# A minibinder against a bacterial 2'-5' RNA ligase

The surface that this binder covered on the bacterial 2'-5' RNA ligase was a stretch of β-strands bordered by loops and a short piece of helix. It offered several aromatic side chains, with a cluster of acidic residues to one side. The binder was an 80-residue helical miniprotein.

Target sequence: MIKRCIMIFPHFESGHVIDEIREKYDPLAHHVRPHITLVFPFESNITSEMLKEHITNVLSEFKPFELVLSSITPSINFGRYLFLNVAKGSEEIIKIHRKLYSGILEEYYPRWLIGNKFMPHMTVGSFNDEDIFIKAINDTKHFYDSFKTIVNKVSVEIIDENEDSIIENDISF

Starting binder sequence: SNEEEVRRLYRVIAEVFGRLPRRDPQMVMAVRLHLDNRVAELQARGRLVGVEEIVEALEEFFGPNDPVFLKLRAALRAAQ

Structure prediction before any mutation:
Amino acid sequence: MIKRCIMIFPHFESGHVIDEIREKYDPLAHHVRPHITLVFPFESNITSEMLKEHITNVLSEFKPFELVLSSITPSINFGRYLFLNVAKGSEEIIKIHRKLYSGILEEYYPRWLIGNKFMPHMTVGSFNDEDIFIKAINDTKHFYDSFKTIVNKVSVEIIDENEDSIIENDISF
Amino acid sequence: SNEEEVRRLYRVIAEVFGRLPRRDPQMVMAVRLHLDNRVAELQARGRLVGVEEIVEALEEFFGPNDPVFLKLRAALRAAQ
């Protein structure tokens, strides 16, 4: 069984700004690149070839699209997270997400997502300490940078036992 | 007050989530919605909500053998 995730790894001209934020606030900064999740972690015996074929078929229905990320907002509920929000491209991401969870991936749709709306996002912070979280909210609430790119590929990630990201395949539109 | 106790228990849950590797914030938000609904149902029936009511609601959501549930249960009971 291999633990995999399917995601977008966007490339931005000013992407170092995102890296600097994540270095301060995101414990995953040294395990995985900045990303937007399409298919959540799952364990399976699906081969690399079967998964590549599935994703290729899904992506044939889509075209490259513009992605804009802007504004950093905190989680409101449980957990202490900072999100870099998807200002443009959410509908395309949601459609790809739904189509990916068909066929061989249908049975891996997360139980916790049933009855809930999938929300495309990029996590840039996660915190265990409330005071540090409150300070980070204040430090980032006036962050006005905008990040624009074209999404033209989807990546299959293997998550190893050290929580490290190993890119298995990149599949272009 | 019971509202203060519920907030305390939610804080324990949030601390556990803060330590989980590769958890997605959307799962965390779905748990919160489930708990809010179950707490509201109990309160509408005049019931006080404590550790065991929260543990039962989490068990319903995750299932009794889910690793996240088991961690949450242990933390909630230890904070009692």

All structures and outcomes described here were predicted by computer, and none was measured at the bench.

In the starting complex, binder helices 1 and 2 gathered around target F78, while helices 2 and 3 met target W112. The loop between helices 1 and 2 reached the target's acidic E157 and E163. Each mutation was made in the current lead, the best design up to that point, and judged against it.

## Design 1: F61L

Binder F61, in helix 3, rested against target W112. Given F61L, the binder was predicted to bind far better than the starting design.

The leucine kept that packing and added a backbone-to-backbone hydrogen bond with W112. Binder F62 also reached the tryptophan, and binder M29 met target N77. The smaller side chain probably let helix 3 settle closer. This design became the current lead.

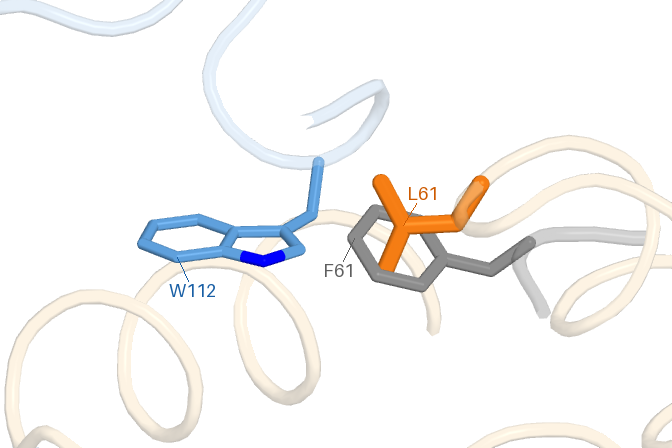
Binder mutation F61L beside target W112, with the old side chain in gray, the new one in orange and the target in blue. Each close-up shows one of several predicted models, with close polar atoms joined by dashes; only those that persist from model to model count as bonds in the text.

## Design 2: M27W

Binder M27, in helix 2, also lay against target W112. Following M27W, predicted binding was reduced.

The new ring still touched W112, but binder F62 lost its contact there and binder V28 came away from target F78. A rigid indole may have crowded a space that flexible methionine fitted. M27 was retained.

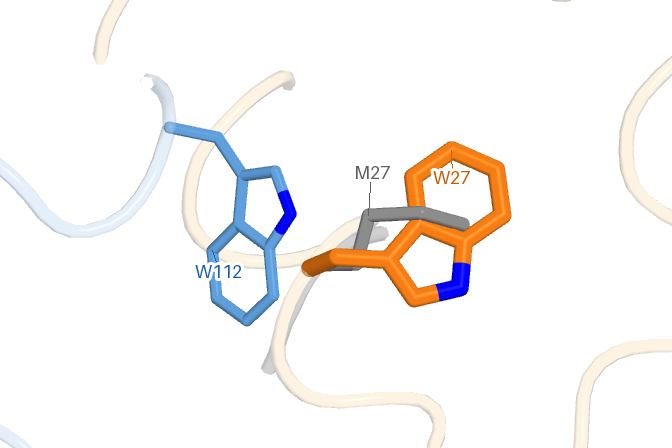
Binder mutation M27W beside target W112.

## Design 3: M27Y

The same methionine against target W112 was next changed to tyrosine. With M27Y swapped in, the design ended up a much weaker binder in the prediction.

Tyrosine contacted W112, and the backbone of binder L61 gained a hydrogen bond to target R111, but binder F62 again lost the tryptophan. Both aromatics thus seemed to disturb neighboring packing, though the contacts did not explain why tyrosine cost more. The mutation was dropped.

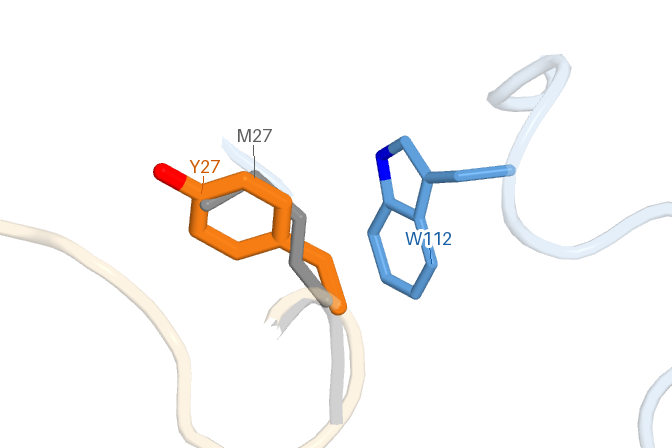
Binder mutation M27Y beside target W112.

## Design 4: F62N

In the current lead, binder F62 of helix 3 leaned on target W112. F62N left the binder with weaker predicted binding.

Asparagine only grazed target R111 and W112. A short polar amide was presumably a poor substitute for the broad nonpolar surface that phenylalanine offered the indole, and F62 stayed.

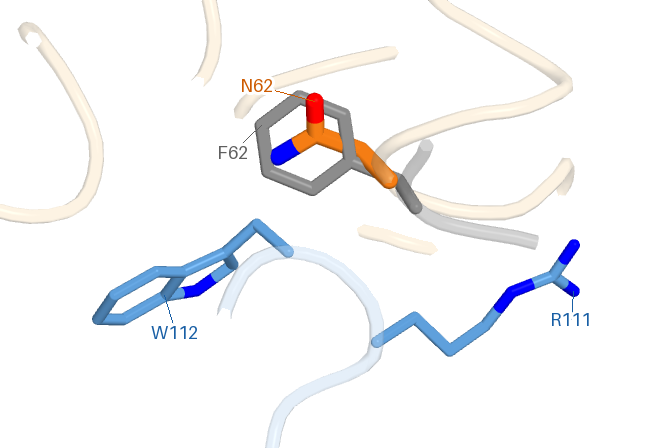
Binder mutation F62N with target R111 and W112.

## Design 5: Q26E

Binder Q26, early in helix 2, sat among target W112, F118, M119 and H121, hydrogen bonding to H121 and the M119 backbone. With Q26E, the binder was expected to bind worse.

Glutamate kept W112 and the H121 bond and reached target F40, but lost F118 and M119, including the backbone bond. Binder R23 also lost its hydrogen bond to target Y81. A carboxylate cannot donate a hydrogen bond as an amide can, which plausibly explained the loss at M119. The current lead stood.

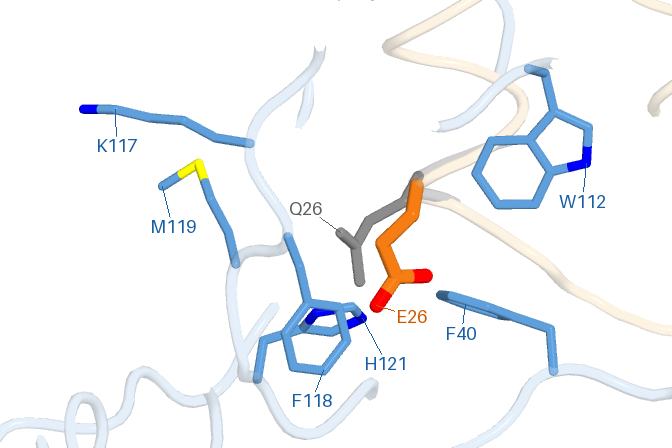
Binder mutation Q26E among target F40, W112, F118, M119 and H121.

## Design 6: Y10I

Binder Y10, in helix 1, was part of the cluster around target F78. Following Y10I, computed binding was essentially unaltered.

Isoleucine still contacted F78, although binder V31 lost touch with that ring and binder M29 with target N77. An aliphatic side chain apparently served about as well as an aromatic one here. The current lead kept Y10.

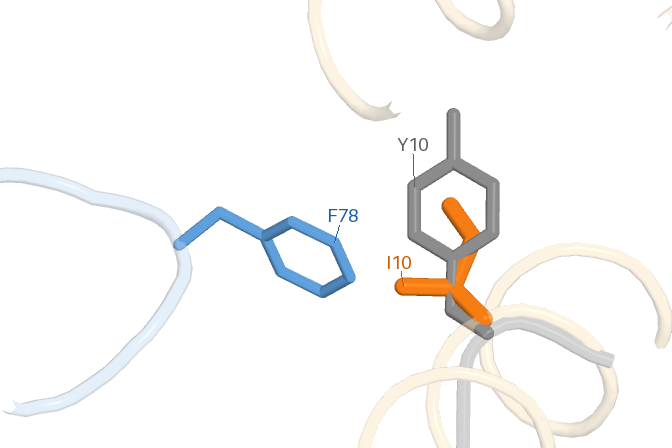
Binder mutation Y10I beside target F78.

## Design 7: I13L

One helical turn along, binder I13 also touched target F78. With I13L swapped in, the design was predicted to bind much like the current lead.

Leucine made the same contact, suggesting that the branching of this hydrophobic side chain mattered little. The mutation was not carried forward.

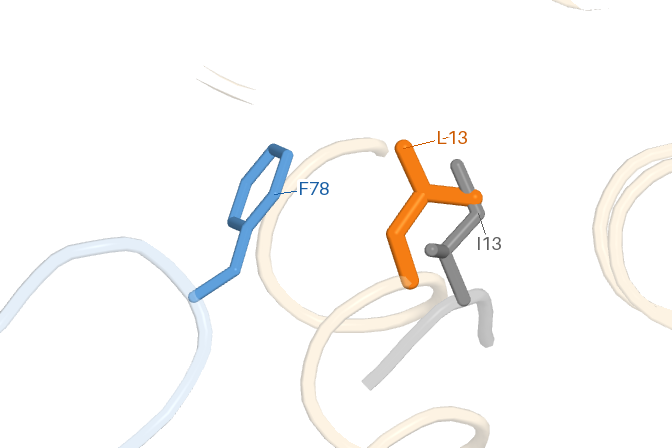
Binder mutation I13L beside target F78.

## Design 8: Q26N

Binder Q26 packed against target W112, F118, M119 and H121, with hydrogen bonds to H121 and the M119 backbone. Q26N left the design a stronger binder in the prediction.

Asparagine kept W112, M119 and the backbone bond, gained target F40, and gave up F118 and H121. Binder P25 now met H121, while binder R22 lost its packing against target E163 but kept its polar bonds there. The shorter amide may have seated helix 2 more snugly. Taken with Q26E, this suggested that the bond to M119 mattered more than the one to H121. The design, carrying F61L and Q26N, became the current lead.

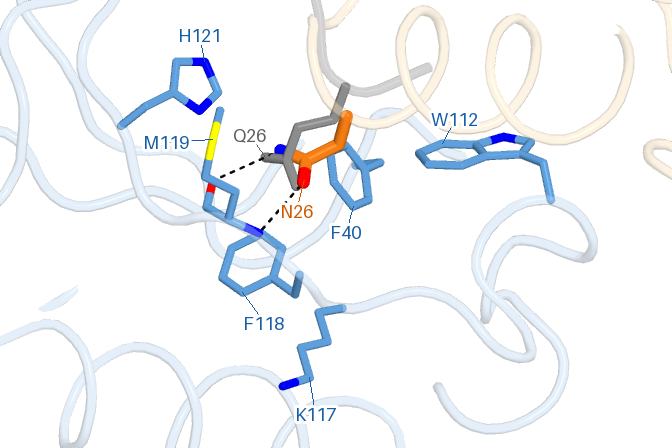
Binder mutation Q26N among target F40, W112, F118, M119 and H121.

## Design 9: V31L

Binder V31 approached target F78 from helix 2. Given V31L, the binder was predicted to bind less well.

Leucine still touched F78, and binder A30 picked up target N116, but the backbone hydrogen bond between binder L61 and target W112 disappeared. The extra bulk may have shifted the binder enough to loosen helix 3 from the target. V31 was kept.

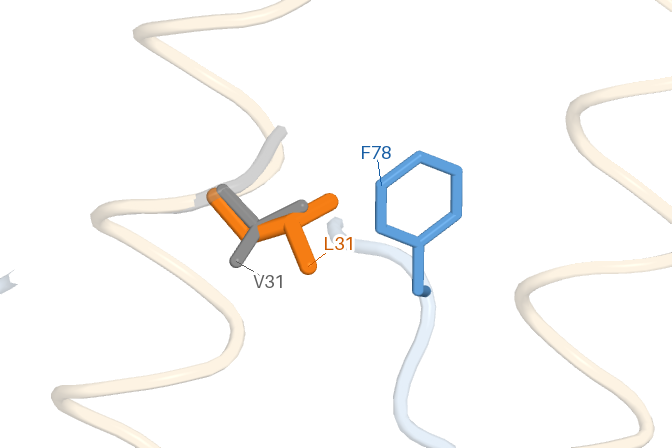
Binder mutation V31L beside target F78.

## Design 10: P21I

Binder P21, in the loop after helix 1, lay against target E163. Following P21I, modelled binding was about the same.

Isoleucine kept E163 and added target H31, and the backbone of binder G18 formed a hydrogen bond to target N128. Binder R22 regained its packing with E163 but lost target L28. The loop seemed to rearrange its contacts without net benefit, and proline stayed.

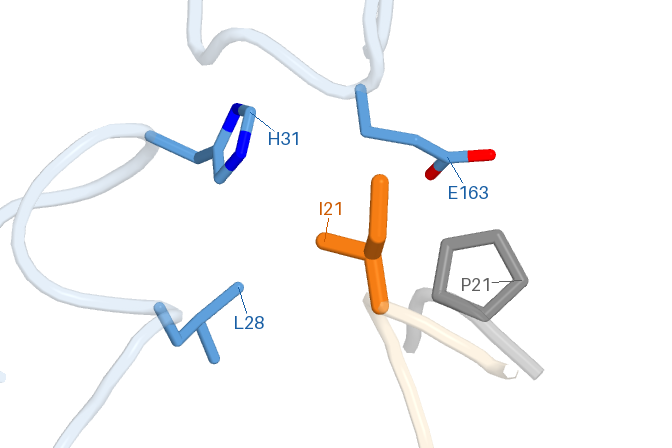
Binder mutation P21I with target L28, H31 and E163.

## Design 11: G18S

Binder G18, near the end of helix 1, only brushed target N128. With G18S swapped in, predicted binding ended up level with the current lead.

Serine's contact with N128 was just as marginal, so its hydroxyl apparently found no useful partner at this edge of the interface. Glycine was retained.

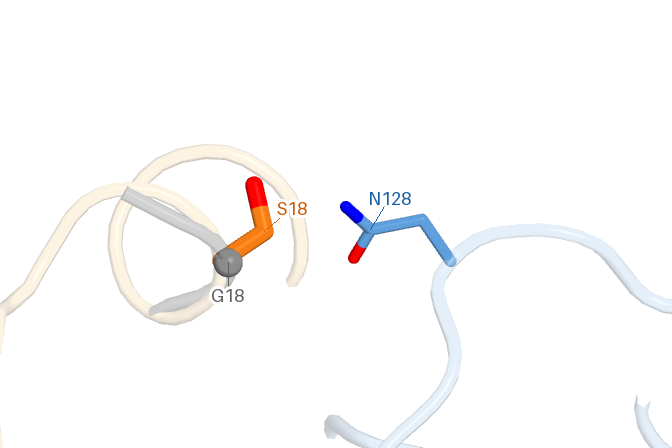
Binder mutation G18S near target N128.

## Design 12: G63S

Binder G63, in the loop after helix 3, made only glancing contact with target R111. G63S left an about equally good binder in the prediction.

Serine hardly engaged R111 either, and the arginine's hydrogen bond moved from the backbone of binder E60 to that of binder F62. This looked like an even trade, and the current lead was unchanged.

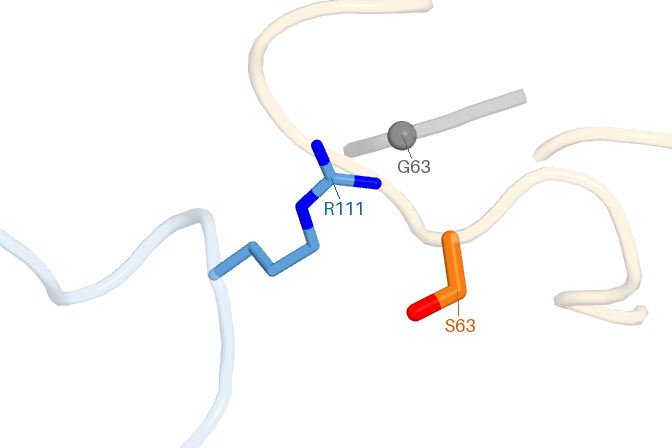
Binder mutation G63S near target R111.

## Design 13: V28L

Binder V28, in helix 2, contacted target N77 and F78. Given V28L, the binder was expected to bind about as well as before.

Leucine held both contacts and extended to target Y81. There seemed to be room for a larger side chain here, unlike at binder position 31, but the added contact brought no evident advantage. Valine stayed.

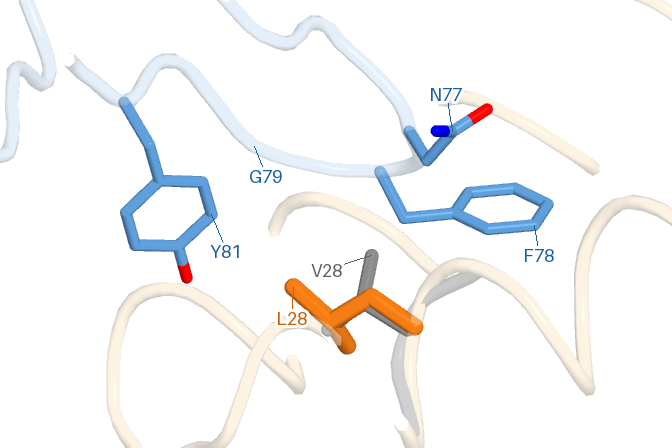
Binder mutation V28L with target N77, F78, G79 and Y81.

## Design 14: R22T

From the loop after helix 1, binder R22 lay across target L28 and I159, formed salt bridges with target E157 and E163, and hydrogen bonded to the E163 backbone. Following R22T, computed binding was reduced.

Threonine merely skimmed target K3, P41, I159 and E163. It probably lacked both the reach and the charge to engage the acidic patch, and the mutation was set aside.

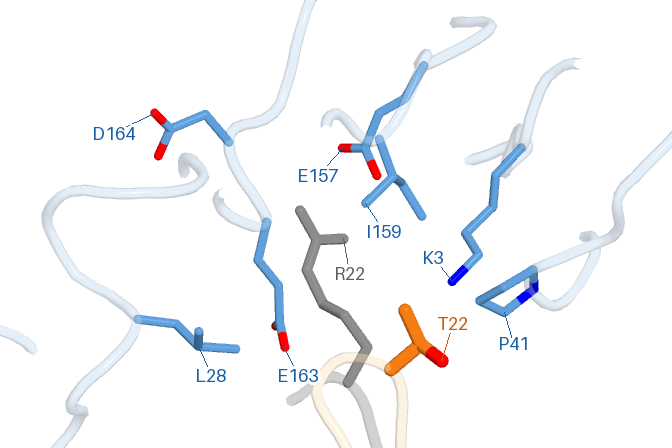
Binder mutation R22T with target K3, L28, P41, E157, I159 and E163.

## Design 15: R22S

The same binder arginine, bridging target E157 and E163, was then changed to serine. With R22S swapped in, the design came out with weaker predicted binding.

Serine made only faint contact with target K3 and E163. Since both small hydroxyl residues fell short, the loss of arginine's interactions was a likelier cause than threonine's branching. R22 remained.

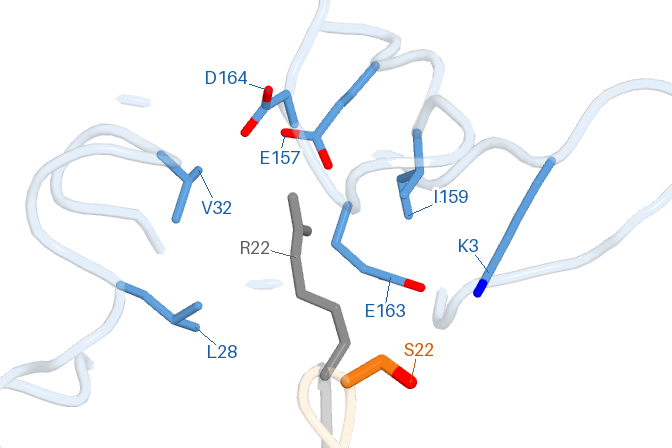
Binder mutation R22S with target K3, L28, V32, E157, I159 and E163.

## Design 16: Q43R

Binder Q43, at the far end of helix 2, had no consistent contact with the target. Q43R left predicted affinity about where it was.

Arginine found no lasting partner either, presumably sitting too far from the interface for its charge to matter. The current lead kept glutamine.

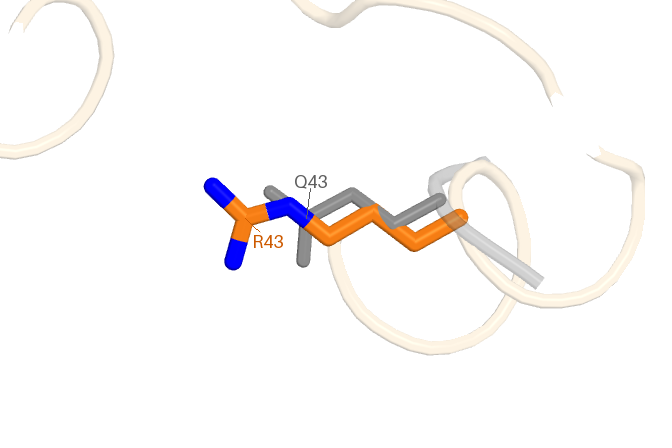
Binder mutation Q43R, with no target residue near enough to be drawn.

## Design 17: A14S

Binder A14, in helix 1, rested against target F78. With A14S, the binder was predicted to bind much as before.

Serine scarcely reached the ring, which suggested that alanine's small contact had contributed little. The mutation was not kept.

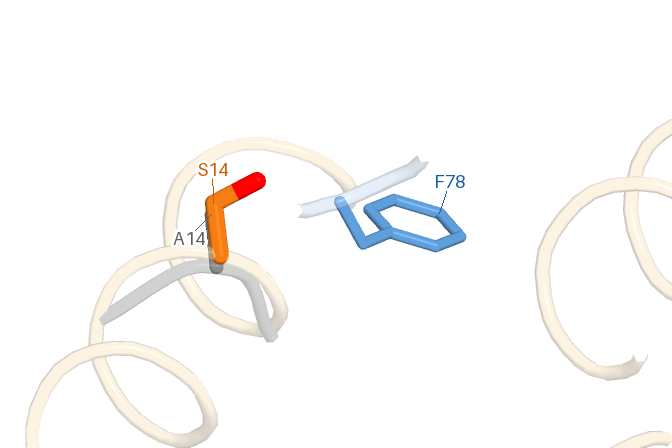
Binder mutation A14S beside target F78.

## The best design

Design 8, carrying F61L and Q26N, ranked highest in the series. It was predicted to bind far better than the starting design, and its interface was modelled with confidence.

Final binder sequence: SNEEEVRRLYRVIAEVFGRLPRRDPNMVMAVRLHLDNRVAELQARGRLVGVEEIVEALEELFGPNDPVFLKLRAALRAAQ

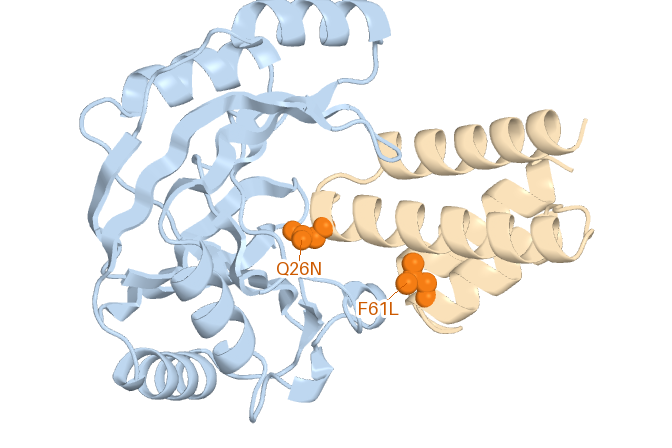
The whole final complex, with the target in pale blue, the binder in pale orange and the side chains changed by F61L and Q26N as orange spheres.

## What this target wants from a binder

Around target W112, the predictions favored close nonpolar packing without excess bulk: leucine at binder position 61, methionine at 27 and phenylalanine at 62. At binder position 26 they favored a neutral amide bonded to the target M119 backbone, with asparagine ahead of glutamine. At binder position 22 they favored arginine, long enough to cross target L28 and I159 and pair with E157 and E163.

Target F78 was held by a largely hydrophobic cluster of binder residues 10, 13, 14, 17, 28, 31, 32 and 35. This cluster tolerated the single mutations tried at 10, 13, 14 and 28, but valine was preferred at 31. The mutations at the peripheral binder positions 18, 21 and 63, and at the remote 43, made little predicted difference.

The choices to avoid in the binder, according to the predictions, were phenylalanine at 61, tyrosine or tryptophan at 27, asparagine at 62, glutamate at 26, leucine at 31 and a short uncharged side chain at 22.